# A minibinder along a strand of a Nudix hydrolase domain

Our starting design was a 63-residue minibinder that sat with its second strand paired against a strand of the target, while its loops reached onto the surface nearby. The target was a Nudix hydrolase domain-containing protein from Pseudomonadota. Nobody measured binding here: the structures and outcomes all came from a predictive model.

Target sequence: MSFKRPESALVVIYDHHRRVLLLQRLDDADFWQSVTGTMEGQETPYQTALREVKEETGIDILHEGYTLKDELKINHYPIRSAWRYRYAPEVTHNKEHVFSLEVPSEQLIRLTEHSAYLWLPAEQAVAKVWSDTNRQAILQLSQNW

Starting binder: DDDDDDVVEVDISDPAWFQENFPGYKLQAPGDDLADAILYLRSTDGDQYKVRNGSNKLYKVKQ

Predicted starting complex, target first:
Amino acid sequence: MSFKRPESALVVIYDHHRRVLLLQRLDDADFWQSVTGTMEGQETPYQTALREVKEETGIDILHEGYTLKDELKINHYPIRSAWRYRYAPEVTHNKEHVFSLEVPSEQLIRLTEHSAYLWLPAEQAVAKVWSDTNRQAILQLSQNW
Amino acid sequence: DDDDDDVVEVDISDPAWFQENFPGYKLQAPGDDLADAILYLRSTDGDQYKVRNGSNKLYKVKQ
């Protein structure tokens, strides 16, 4: 029996027109998000970000020659009570590493775990994302756009 | 010519039809902020389509 790692990666994906990719959760149509996922095994945050982008969007960052940028920011947030059983008893918070990825306009997205996606200008994406930490990552990234 | 095979006429206002073909996507009252957005959808068969908000035509995205 293995506990879930209390560390994840968040990847804000945007295109050359400064539009942000949001993915709609299959189980909740109101829940729009950037790519995110838990670190597995002995992964670094960077390795997790590469894997999750590939799994959720089909983009093979290294094969395409794109640059996955570490934003050098970490979100800390409490793990919801309903999900605490997945973690060791002493674990109370998740540590989320923030990355960004610029892709060409018209980048093909291949959905696997999500029902839909949109490319939105940053202001609209900030308004649409479900989670506060995702919203802040987009806002901080887009301040220089 | 070959592009004609990629168009699917739909009634995006018919929730029952839409739910059957796109069960992971649930229509909400469209926000005015999304009026010009292009929505990309995944069907139950794994195919992907695009639709401009307010349109009744789905275009299949290449496999």

Let's look at how the two met. The binder's Tyr40 and Arg42 made backbone hydrogen bonds with the target's Tyr117 and Ser115, respectively. At one end of this pairing, the binder's Arg42 and Gln48 leaned on the target's Leu111, and Gln48 hydrogen-bonded to the target backbone at Ile109 and Leu111. At the other, binder Leu39 met target Leu118, and binder Leu34 lay against target Leu120 and Lys128.

A script chose the substitutions, and each variant was built on, and compared with, the best design so far. Substitutions always refer to the binder.

## The paired strand and its neighbouring loops

We begin with L34E and Y40V, which together made a poorer predicted binder. The model could no longer place it reliably on the target. Glutamate put a charge where leucine had covered the target's Leu120, and valine removed the ring that had rested on the target's Tyr117. Either loss of nonpolar contact could have been responsible. The starting design stayed.

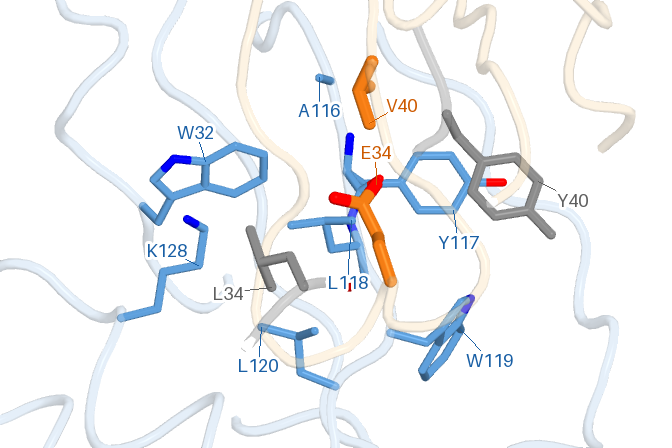
L34E and Y40V are laid onto the earlier pose, with old side chains in gray, new ones in orange, and target residues, including Tyr117, Leu120 and Lys128, in blue. The close-ups each come from a single predicted structure, whose polar contacts are dashed; the text follows the consensus of the predictions, so the two can differ.

G24L with A37L left predicted binding about the same. Both small residues had only grazed the target, whereas the new leucines reached its Leu26 and Leu120, respectively. But the binder's Leu34 lost its own contact with that same Leu120, so gains and losses may have cancelled. Neither substitution was kept.

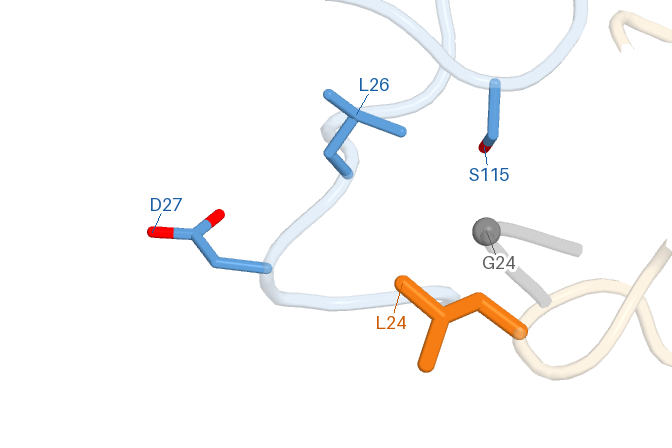
G24L is shown beside the target's Leu26, Asp27 and Ser115.

G24K and Y25V gave a better predicted binder. The lysine lay against the target's Leu26, presumably using its hydrocarbon stem, and the valine settled against the target's Ser115, which tyrosine had only brushed. A compact, branched side chain might have let the loop sit closer, although this variant alone could not separate the two substitutions. It became the best design so far.

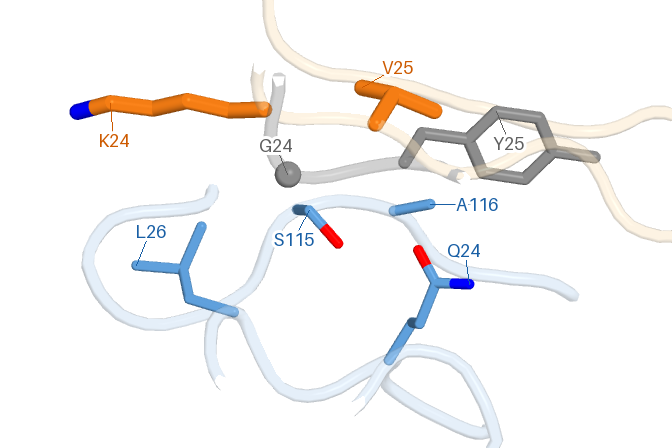
G24K and Y25V appear with the target's Gln24, Leu26, Ser115 and Ala116.

With V25L and R42H, the design became a far poorer predicted binder, and both were dropped. No dependable arrangement of the complex emerged. Beforehand, binder Val25 had fitted against target Ser115, while binder Arg42 had paired with that serine's backbone and both touched and hydrogen-bonded to target Leu111. Leucine may have been too long for the first site, or histidine too short for the second.

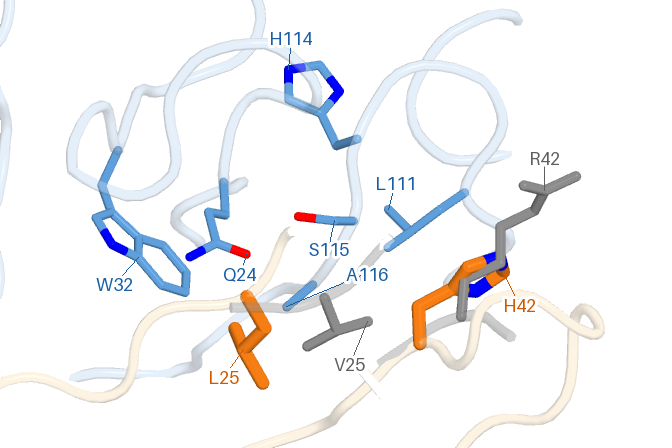
V25L and R42H are drawn among the target's Trp32, Leu111, Ser115 and Ala116.

A29Q by itself was neither a better nor a poorer predicted binder, and it was not retained. Neither alanine nor glutamine made a lasting contact with the target from this loop position.

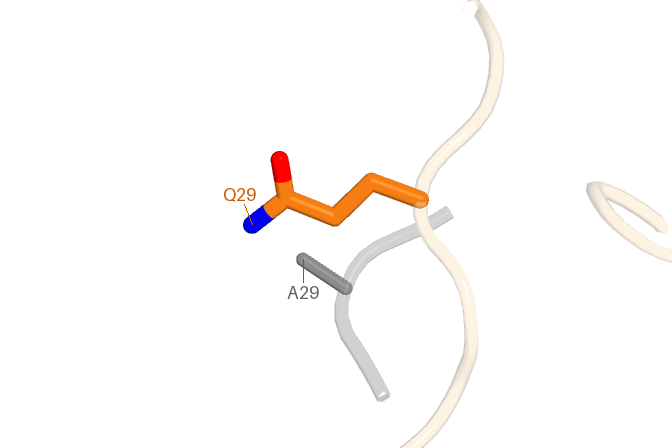
A29Q is shown with no target residue near enough to draw.

L41F also made no real difference to predicted binding. Leucine had skimmed the target's Ser115 and Ala116, and the phenylalanine made fuller contact with that alanine. Notice that an added contact did not guarantee a gain. The binder kept Leu41.

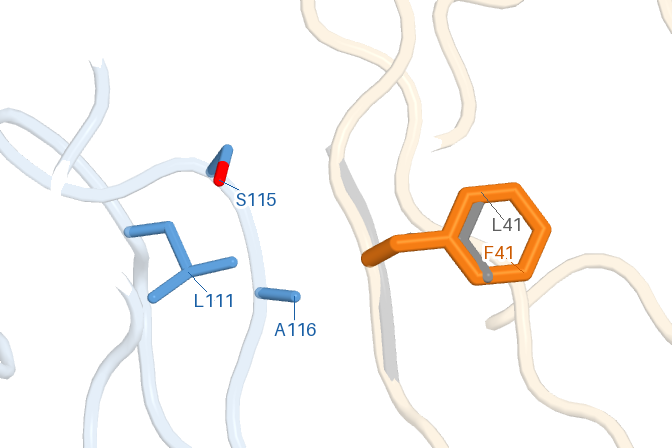
L41F sits alongside the target's Leu111, Ser115 and Ala116.

K24G, which restored the original glycine, produced a better predicted binder and was carried forward. The lysine's contact with target Leu26 gave way to a hydrogen bond from the glycine backbone to target Ser115. Meanwhile, the binder's Leu39 gained contacts with the target's Trp32 and Ala116. Glycine allows backbone shapes that other residues resist, which may have helped the loop settle. The design now differed from the start only by Y25V, so we can credit the valine with a predicted benefit of its own.

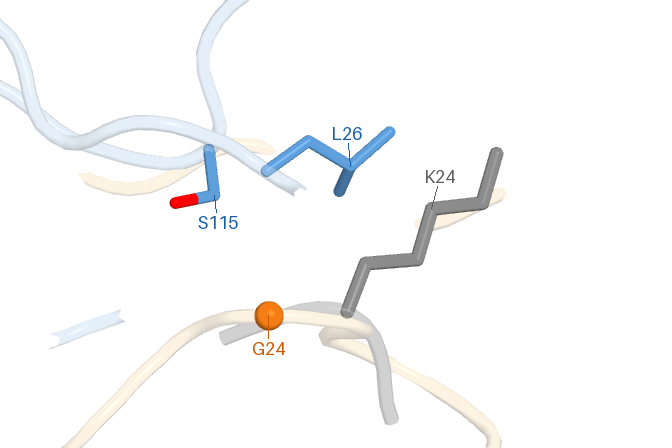
K24G is seen next to the target's Leu26 and Ser115.

Then A29Q returned together with L41M, and the result was a better predicted binder. Both entered the best design so far. The glutamine still had no persistent partner, and the methionine only brushed the target's Leu111, Ser115 and Ala116, so the contacts did not explain the gain. The earlier neutral result for A29Q makes the flexible methionine a tempting explanation, but L41M was never tested alone.

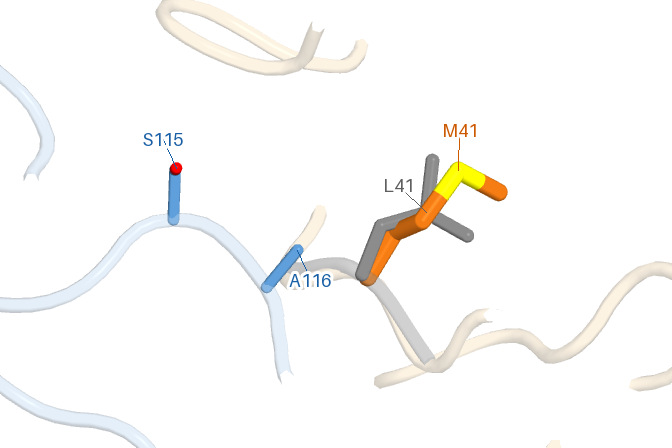
L41M is shown with the target's Ser115 and Ala116.

## The acidic tail and the two ends of the paired strand

D5A yielded an equivalent predicted binder and was set aside. It removed a charge from the binder's acidic N-terminal tail, at a position where neither residue engaged the target.

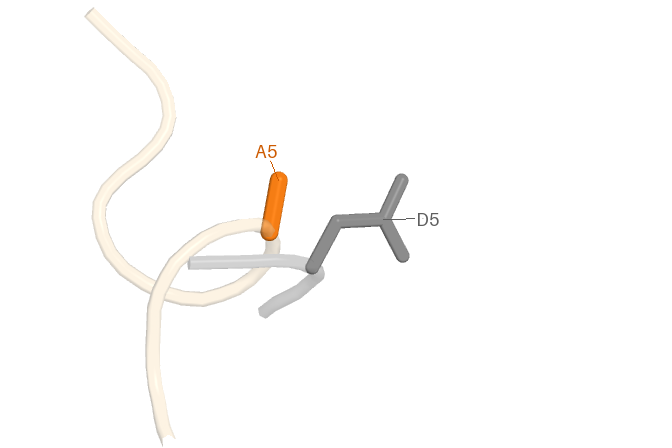
D5A appears without any target residue in drawing range.

The pair I38M and R42E made a poorer predicted binder, so neither was adopted. Binder position 38 remained at the fringe of the target's Tyr117 and Leu118. At position 42, however, glutamate lost both the backbone pairing with target Ser115 and the close contact with target Leu111, and the binder's Gln48 let go of that leucine too. New hydrogen bonds formed from binder Lys26, Gln28 and Gln48 to target Gln24, Lys128 and Tyr117, respectively, but evidently did not compensate. The losses point toward R42E, since arginine's long stem can cover a leucine, though that remains an inference from a double substitution.

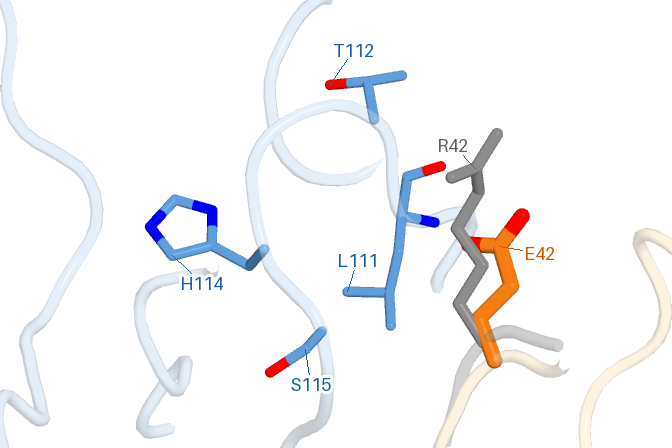
R42E is drawn with the target's Leu111, Thr112, His114 and Ser115.

After D32E, predicted binding was essentially unchanged. Aspartate had made no consistent contact, while the longer glutamate formed a salt bridge with the target's Lys128. Exposed salt bridges often bring little, because water already solvates both charges well, and that may have applied here. The aspartate stayed.

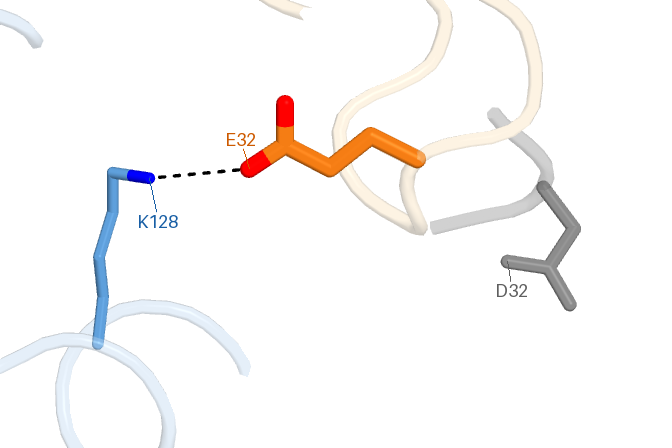
D32E is shown near the target's Lys128, with the old binder laid onto the new pose.

Next door, D33I gave a comparable predicted binder and was not kept. A backbone hydrogen bond to the target's Gln124 was exchanged for isoleucine contacts with the target's Leu118 and Lys128. The binder's Lys26 and Gln28 also picked up hydrogen bonds to target Gln24 and Lys128. It looks as though this edge could be held about equally well in either way.

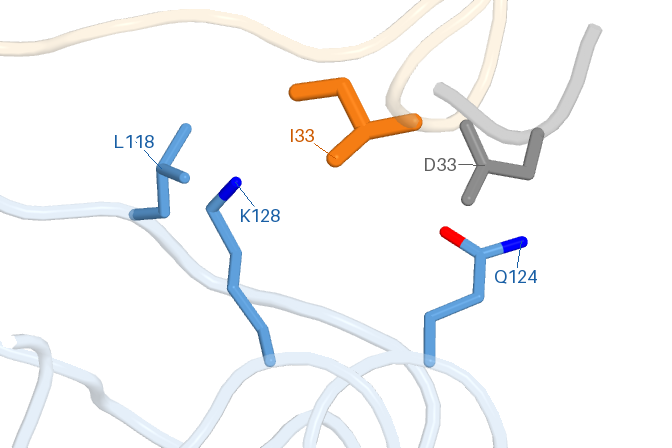
D33I appears beside the target's Leu118, Gln124 and Lys128.

Combining A37Q with Y49W neither improved nor weakened predicted binding. The glutamine stretched across the target's Leu118 and Leu120, which alanine had scarcely reached, while binder position 49 stayed out of the interface with either ring. Laying a polar amide near leucines may have cost as much as the contact earned. Both substitutions were left behind.

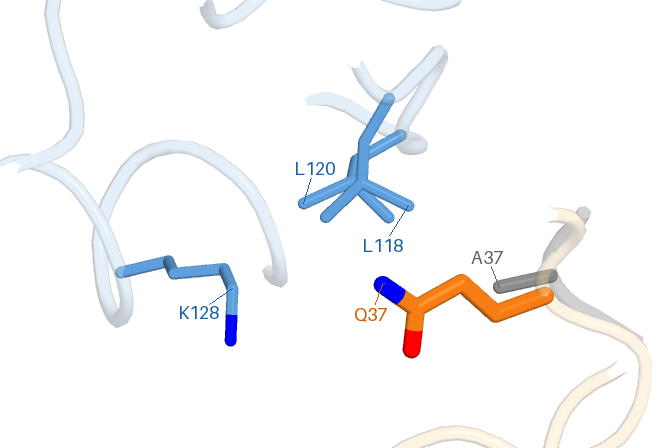
A37Q is pictured with the target's Leu118, Leu120 and Lys128.

Back in the tail, D3E was much the same as a predicted binder and went no further. The charge was preserved, and neither side chain held on to the target.

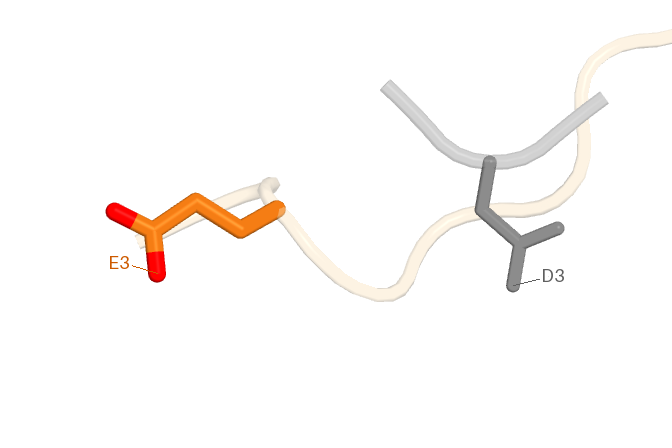
D3E is shown with the old binder laid onto the new pose and no target residue close enough to draw.

## Around the target's Ser115, Tyr117 and Leu108

P23N led to a poorer predicted binder. Both residues made only glancing contact with the target's Leu26 and Ser115, so the contacts offered no explanation. One possibility is that proline's rigid ring helped shape the loop carrying the binder's Gly24 and Val25. The proline remained.

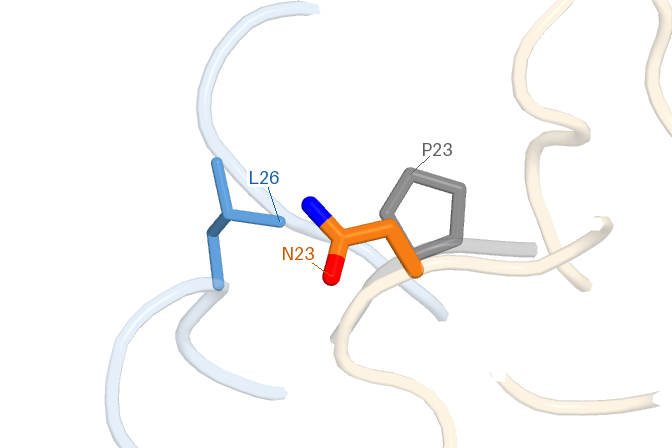
P23N is seen beside the target's Leu26.

Near the binder's C terminus, K62Q left the prediction where it was and was passed over. Lysine and glutamine alike only grazed the target's Leu108, suggesting that the charge mattered little there.

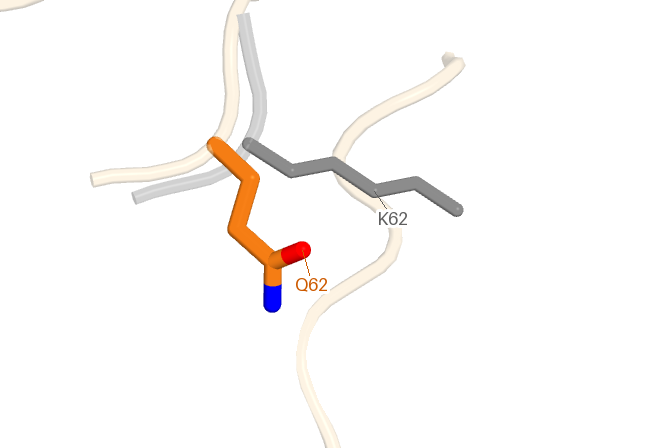
K62Q is drawn alone, as no target residue lies close enough to include.

Y40R was a far poorer predicted binder and was discarded. Tyrosine had paired its backbone with the target's Tyr117 and rested against that residue; with arginine, the model found no trustworthy placement. In principle, arginine can make the same backbone hydrogen bonds, so the aromatic side chain probably helped hold the pairing in place. That reading also fits the earlier variant containing Y40V, and this time the position was tested alone.

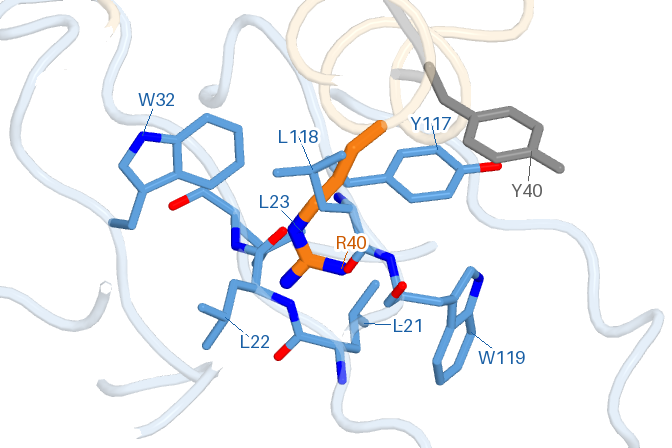
Y40R is laid onto the earlier pose, among target residues including Trp32, Tyr117, Leu118 and Trp119.

V25Y, a return to the starting residue, gave a far poorer predicted binder. The tyrosine still touched the target's Ser115 and Ala116, and even added a hydrogen bond to the serine's backbone. But look at its neighbours: binder Gly24 lost its hydrogen bond to target Ser115, and binder Lys26 lost a salt bridge with target Asp30. The bulky ring plausibly displaced the loop, which would agree with the benefit of Y25V and the setback in the variant containing V25L. Valine was retained.

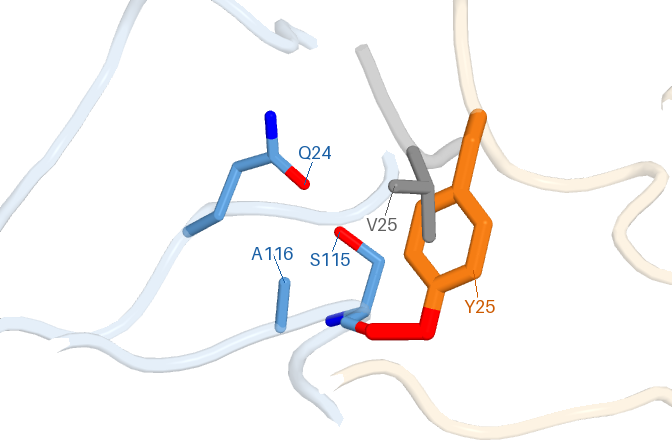
V25Y is shown against the target's Gln24, Ser115 and Ala116.

With Q63Y, we had a similar predicted binder, and the substitution was not taken up. The tyrosine lay against the target's Leu108 and Arg110, whereas glutamine had hardly reached the leucine. Chain ends tend to be mobile, so pinning this one down may have offset the added contact.

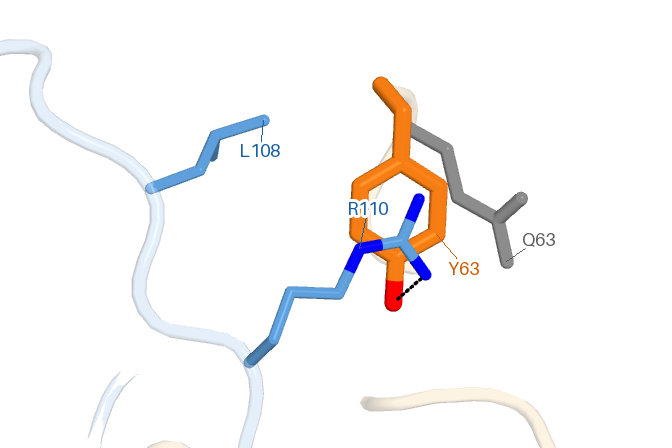
Q63Y appears with the target's Leu108 and Arg110.

## The interface as a whole

The best design overall was the one reached with A29Q and L41M, which also carried Y25V. It was a far better predicted binder than the start, and its interface was modelled with confidence.

Final binder: DDDDDDVVEVDISDPAWFQENFPGVKLQQPGDDLADAILYMRSTDGDQYKVRNGSNKLYKVKQ

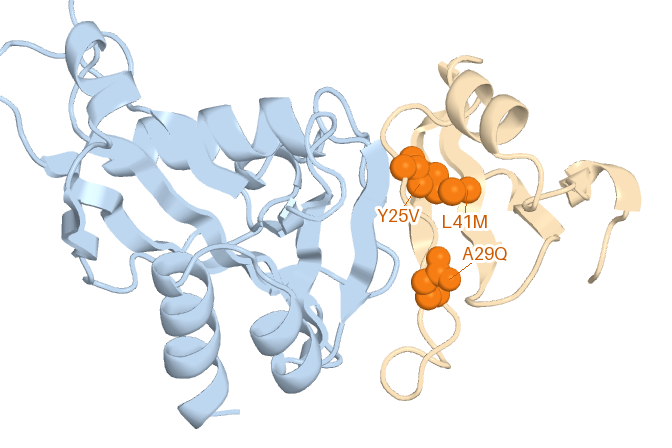
The whole final complex is shown with the target in pale blue, the binder in pale orange, and the side chains introduced by Y25V, A29Q and L41M as orange spheres.

So what did this target want? The predictions favored a binder strand paired with the target's Ser115 and Tyr117 and supported by suitable side chains. These were an aromatic Tyr40 against target Tyr117, a nonpolar Leu39 against target Trp32, Ala116 and Leu118, and a long Arg42 over target Leu111, with the amide of binder Gln48 bonding to the nearby target backbone. At the other end, the binder's Asp33 and Leu34 held the region around target Leu120 and Gln124, although position 33 tolerated isoleucine.

In the binder loop beside the target's Ser115, the predictions favored proline at 23, glycine at 24 and a compact valine at 25, an arrangement in which Lys26 reached the target's Asp30. The binder's Met41 and Gln29 were favored as a pair, for reasons the contacts did not reveal.

The clearest things to avoid in the binder were a bulky ring at 25, arginine in place of the ring at 40, and asparagine in place of Pro23. Replacing Arg42 or putting a charge at 34 also looked risky, though only in double substitutions. Extra contacts around the rim brought little, and predicted binding depended much more on keeping the central strand and its neighbouring loop well seated.